User: The target is a bacterial acyl carrier protein: MTTKEEIFDLIKNKIVEVLPFLNSTLISPESSLRDFGANSIDRMEILLETMEALNAKVPMTEFGKITNIQGIVDLLYQKLHAG

The starting binder is a nanobody, numbered sequentially along its chain: QVQLQESGGGLVQAGGSLRLSCAASGSVSSDILFGWYRQAPGKQRELVAVILDDGADEADSVKGRFTISRDNAKNTVYLQMDSLRPEDTAVYYCNAVPVESLGERYWGQGTQVTVSS

Backbone model:
């Protein structure tokens, strides 16, 4: 079963792939992608790559209230373990 | 069930322009996020531009030179590439993602763009 920690580590890897100059030790669950200077394209690419890697299929509208990486982790965890 | 066909690639001299087209079929929903990616030899594929409805954005590396647009009547997405540079040489891919199912991605087969100095 995919854990929240595994989802977080995957998201962190995708962030570093998209923003290769970023110091990965600064990435925490409380971080916002905007805090790292990720533009809308960077943020979209991170999300799409993460969901593709997890084989997760999530409506875009469900991301609208999410403010930090932990929120992304929680949502993806819920979707992967729903049902 | 989205099929994508790219066209418009070719050889062009630096400073020139090309317009790529991506004809979409099998889906008629305006709820699709379209994107252009490119992959140069030995490099990772990178997202170049996205469009959802009339909301468009281009990557910082091409902003001001490339413009994504869409013709809903023809179900076709375009990438206008101006002021081309040799570093823009790559295979360009069209991508479609239904907004109701992020993570479900459809790809075209790509079109080669080669920019000579």

Where do they meet?

Model: At the target's helical stretch from S40 to E52 and the nearby A56 to F63, where hydrophobic side chains lie beside charged ones. The nanobody mainly uses CDR2, CDR3 and some framework. All structures and binding changes here are computed predictions, not measurements.

User: The first round mutates the binder's CDR2 with V50W+E58L. V50 rests against target I41, which E58 only grazes. What happens?

Model: Predicted affinity increases, making this the working design. W50 covers target S40, I41 and M44, while L58 stays peripheral. The broad ring probably helps by burying more surface, though neither mutation is tested alone.

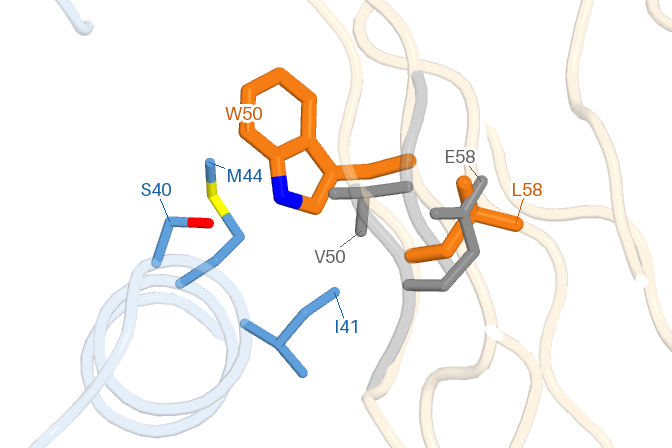
V50W+E58L beside target S40, I41 and M44, with old side chains gray, new ones orange and target residues blue. Dashes in these pictures mark polar contacts in a single prediction; a bond that most other predictions lack is treated as absent in the text.

User: Next is L52D+L58F+E100P. L52 contacts target M60, L58 grazes I41, and CDR3's E100 skims V58 and P59.

Model: It ranks far lower, with no reliable pose. A charge beside methionine or a proline constraining CDR3 could be responsible.

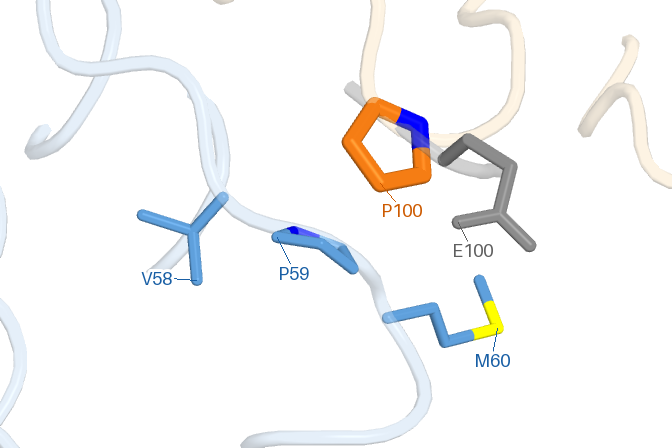
E100P overlaid on the earlier pose, near target V58, P59 and M60.

User: And L52A+D57N+S101N? L52 meets target M60, D57 hydrogen-bonds to S40, and S101 brushes K57 through P59.

Model: That scores below the working design. A52 loses target M60, N57 trades the S40 bond for contact with I41, and N101 leans on K57. New contacts elsewhere apparently cannot offset the losses.

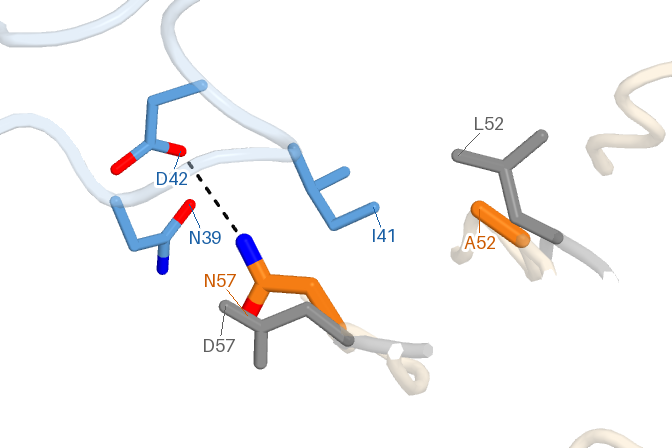
D57N+L52A near target N39, I41 and D42, with the old binder overlaid on the new pose.

User: What about L58M+S101E+G103Y? The old residues lightly touch the target: L58 at I41, S101 around V58, and G103 around L48 and M51.

Model: The ranking is essentially unchanged, so the working design stays. Y103 lies against target L48 and M51 and hydrogen-bonds to E52, but binder L102 loses L48 and M51, and binder L52 loses M60. Gains and losses may cancel.

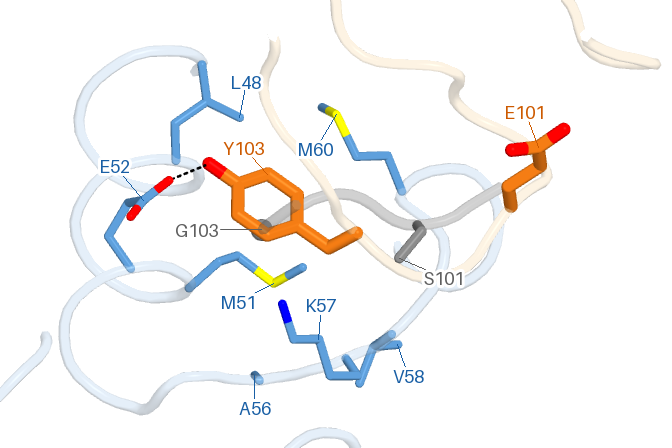
G103Y+S101E with target L48, M51, E52 and K57.

User: Now S101D+L102F+R105G, all in CDR3. S101 is marginal, L102 nestles among target L48, M51, M60 and F63, and R105 forms salt bridges with E49 and E52.

Model: Predicted affinity decreases sharply, and the binder cannot be placed confidently. Removing a positive charge and adding a negative one plausibly suits this acidic helix poorly; phenylalanine's effect is inseparable here.

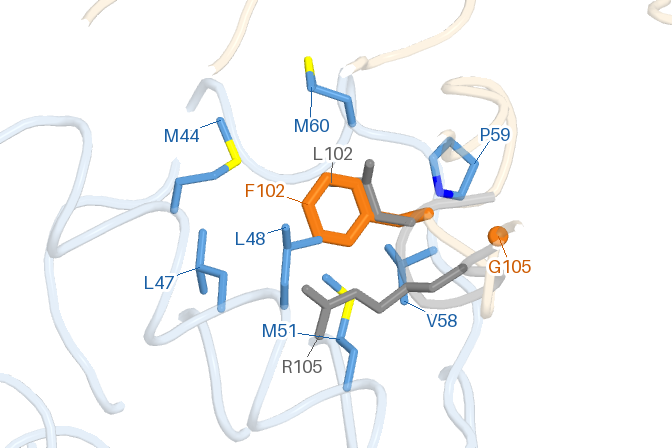
L102F+R105G overlaid on the earlier pose, near target L48, M51 and M60.

User: How does L52F+R105S fare? These residues meet target M60 and the E49/E52 pair, respectively.

Model: It scores far below the working design, without a dependable pose. Serine cannot form arginine's salt bridges, although the bulkier F52 may also cost something.

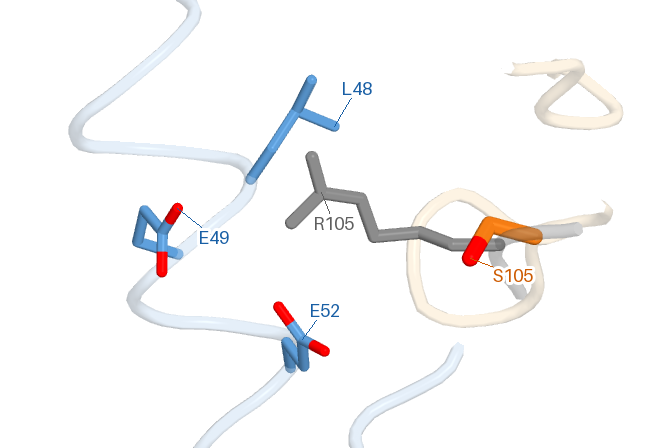
R105S beside target L48, E49 and E52.

User: Then S101Y+L102E. S101 skims target K57 through P59, while L102 fills the hydrophobic patch and makes a backbone hydrogen bond with V58.

Model: The variant ranks much lower. E102 leaves the patch and only grazes target K57, while Y101 reaches M51. Burying a carboxylate among hydrophobic side chains is probably too costly.

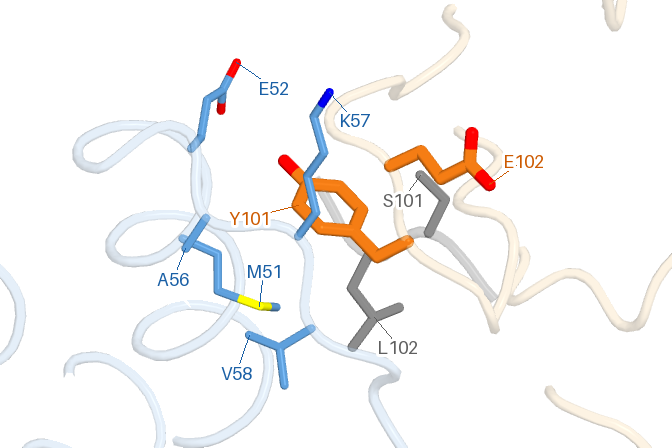
L102E+S101Y near target M51, K57 and V58, with the old binder overlaid on the new pose.

User: What of V99T+L102F? V99 touches target M60 and pairs with its backbone; L102 occupies the patch around M51.

Model: This scores above the working design and replaces it. T99 retains valine's contacts, while F102 keeps leucine's and adds target M44 and L47. The ring likely fills the patch better, which suggests its companion mutations caused the fifth round's drop.

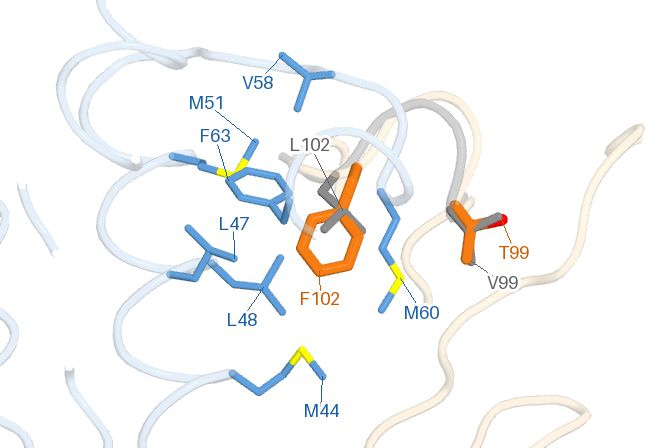
L102F+V99T among target M44, L47, L48, M51, M60 and F63.

User: Next, A56T+S101V. Binder A56 has no lasting contact, and S101 brushes target K57 and V58.

Model: Predicted affinity holds about level, and neither is kept. The contacts remain similar, as expected at the interface's edge.

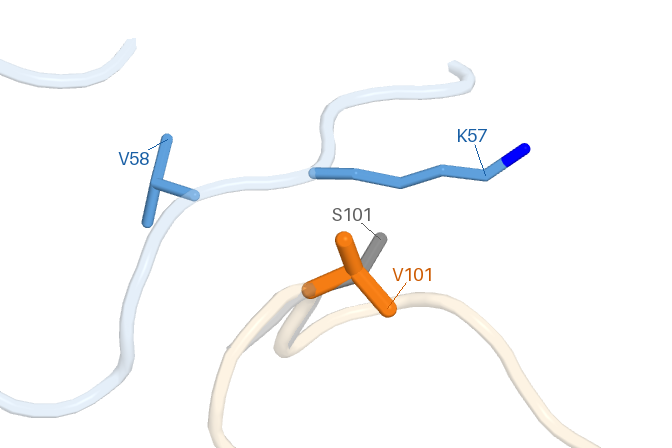
S101V beside target K57 and V58.

User: And T99R+G103Y? T99 pairs with target M60; G103 lies lightly against L48, M51, A56 and K57.

Model: It ranks far lower, and its placement is uncertain. Y103 is tolerated in round four, so suspicion falls on the long, charged R99, though tyrosine might also crowd the newer F102.

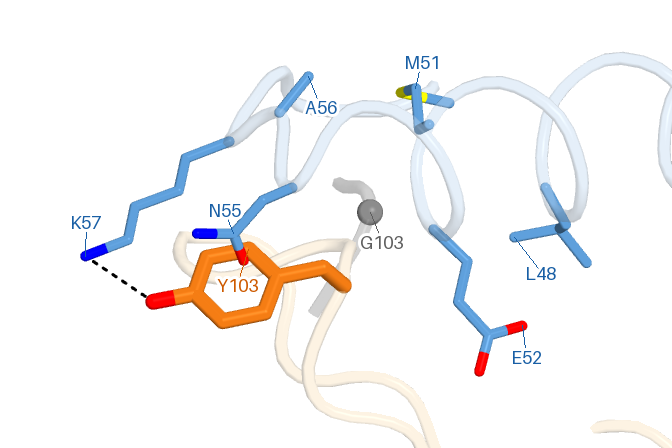
G103Y near target L48, M51, E52 and K57.

User: Consider L52I+D57N+E100D. L52 contacts target M60, D57 bonds to S40, and E100 skims V58 and P59.

Model: There is a large decrease in predicted affinity, with no trustworthy pose. As in round three, binder positions 52 and 57 change together, so either could matter.

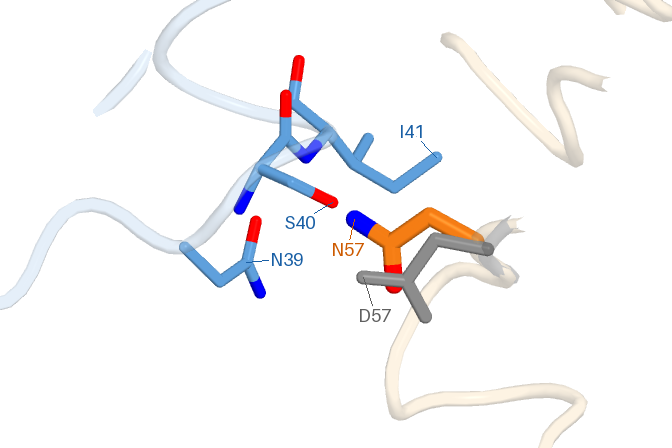
D57N overlaid on the earlier pose, near target N39, S40 and I41.

User: What about L52F+T99N, where both old residues touch target M60?

Model: The pair scores well below the working design. Both still engage target M60, but N99 swaps packing for another hydrogen bond. Binder L47 also loses target E45, and W50 loses a hydrogen bond to S40, suggesting the disturbance spreads.

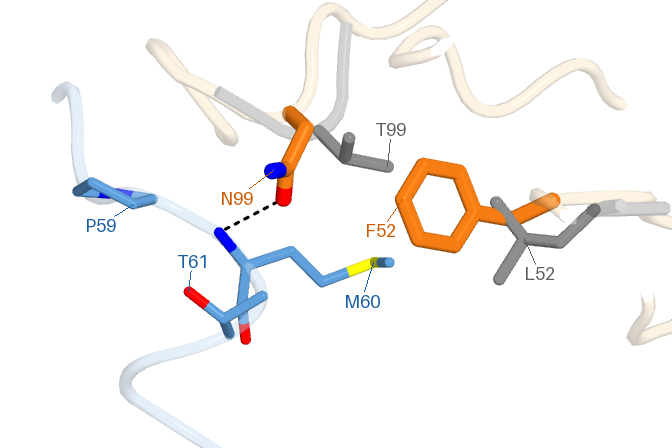
T99N+L52F beside target P59, M60 and T61.

User: Now V97L+F102V+R105W. V97 meets target L48, F102 fills the hydrophobic patch, and R105 pairs with E49 and E52.

Model: This ranks much lower, and no convincing pose emerges. Valine probably underfills the patch, while tryptophan lacks the charge for salt bridges.

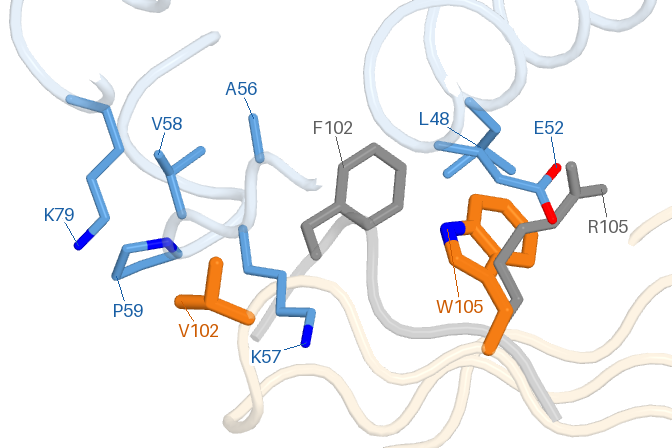
F102V+R105W overlaid on the earlier pose, near target L48, E52 and V58.

User: And G103P+E104T? G103 grazes target L48, M51, A56 and K57, and E104 rests against K57.

Model: Predicted affinity decreases steeply. P103 presses against target L48, M51 and K57, but T104 hardly reaches K57, and binder L47 and W50 lose E45 and M44, respectively. Proline may bend the loop and shift the binder.

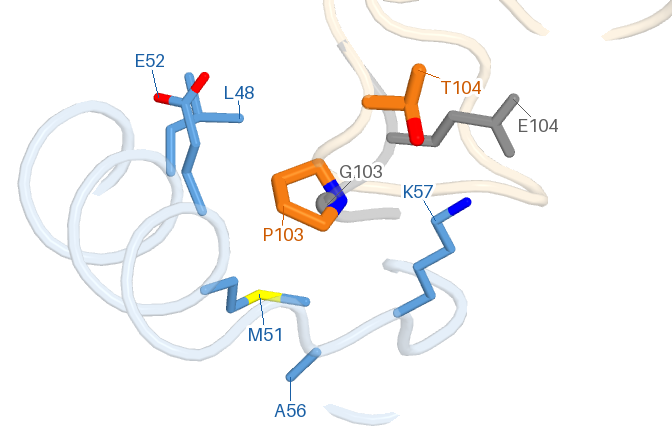
G103P+E104T with target L48, M51 and K57.

User: Next comes A59P+F102Y+G103I. A59 brushes target I41, F102 sits among the hydrophobic residues around M51, and G103 borders them.

Model: It scores far below the working design, lacking a credible pose. A buried tyrosine hydroxyl could be costly, as could proline or isoleucine restricting the backbone.

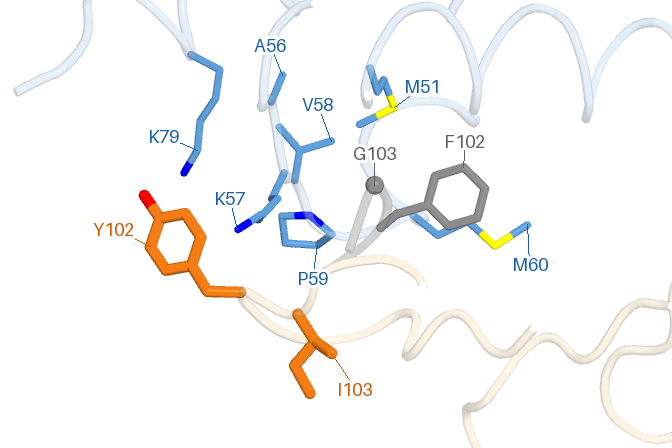
F102Y+G103I overlaid on the earlier pose, near target M51, K57 and M60.

User: How about S30G+S101V+E104Q? CDR1's S30 makes no consistent contact, S101 skims target K57 and V58, and E104 leans on K57.

Model: That ranks higher and becomes the working design. These positions' contacts are unchanged and do not explain the gain. S101V makes no evident difference in round nine, hinting at G30 or Q104; the latter removes negative charge near an acidic target.

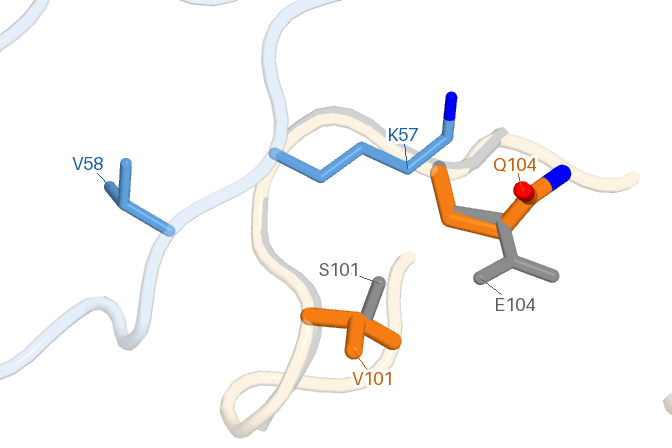
S101V+E104Q beside target K57 and V58.

User: Then D57M+F102H. D57 hydrogen-bonds to target S40, and F102 contacts L47, L48, M51, M60 and F63.

Model: Predicted affinity decreases greatly, leaving the pose unresolved. Methionine is a poor hydrogen-bond partner, and polar histidine probably suits the patch less well.

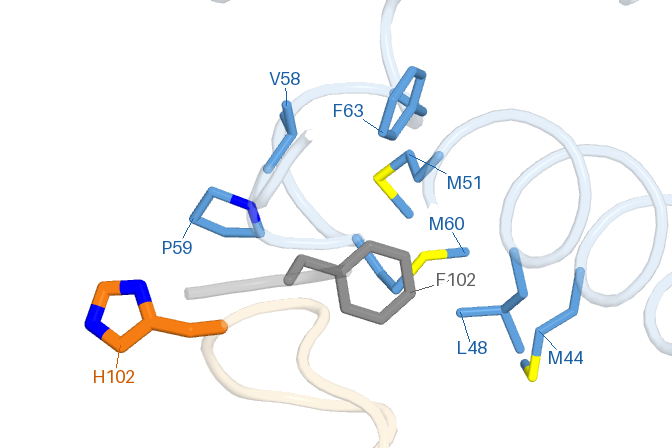
F102H among target L48, M51, M60 and F63.

User: And L58M+V97I+F102W? L58 grazes target I41, V97 touches L48, and F102 occupies the neighboring patch.

Model: The combination ranks far lower, with no assured placement. L58M is tolerated in round four, so crowding by W102 or I97 seems likelier.

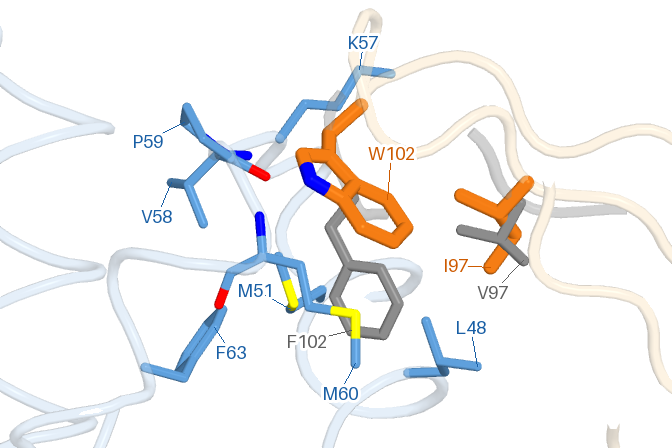
F102W+V97I overlaid on the earlier pose, near target L48, M51, M60 and F63.

User: Which design leads overall?

Model: The one carrying S30G+V50W+E58L+V99T+S101V+L102F+E104Q. It scores far above the start, with moderate confidence in its predicted interface: QVQLQESGGGLVQAGGSLRLSCAASGSVSGDILFGWYRQAPGKQRELVAWILDDGADLADSVKGRFTISRDNAKNTVYLQMDSLRPEDTAVYYCNAVPTEVFGQRYWGQGTQVTVSS

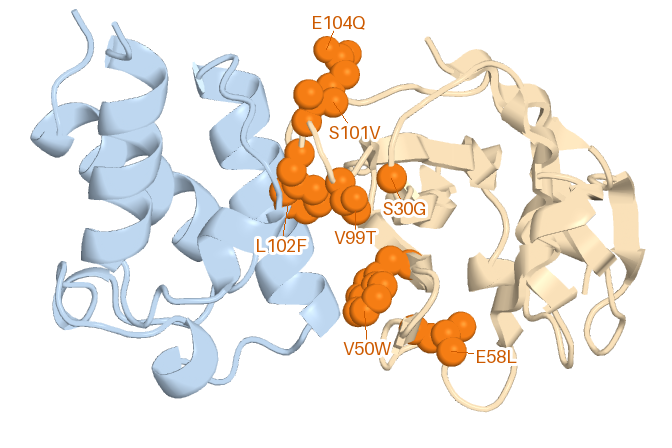
The final complex, with the target pale blue, the binder pale orange and mutated side chains as orange spheres.

User: What does this target want from a binder?

Model: The predictions favor two hydrophobic anchors: binder W50 over target S40, I41 and M44, and F102 among target L47, L48, M51, M60 and F63. Backbone hydrogen bonds from binder 99 and 102 to target M60 and V58 secure CDR3, with compact threonine or valine at 99.

Around these, they favor keeping binder L52 against target M60, D57 bonded to S40, V97 against L48, and positively charged R105 paired with E52. They disfavor polar, smaller or oversized replacements for F102, longer side chains at 99, and prolines in CDR3. Because mutations always come in groups, each individual preference remains an inference.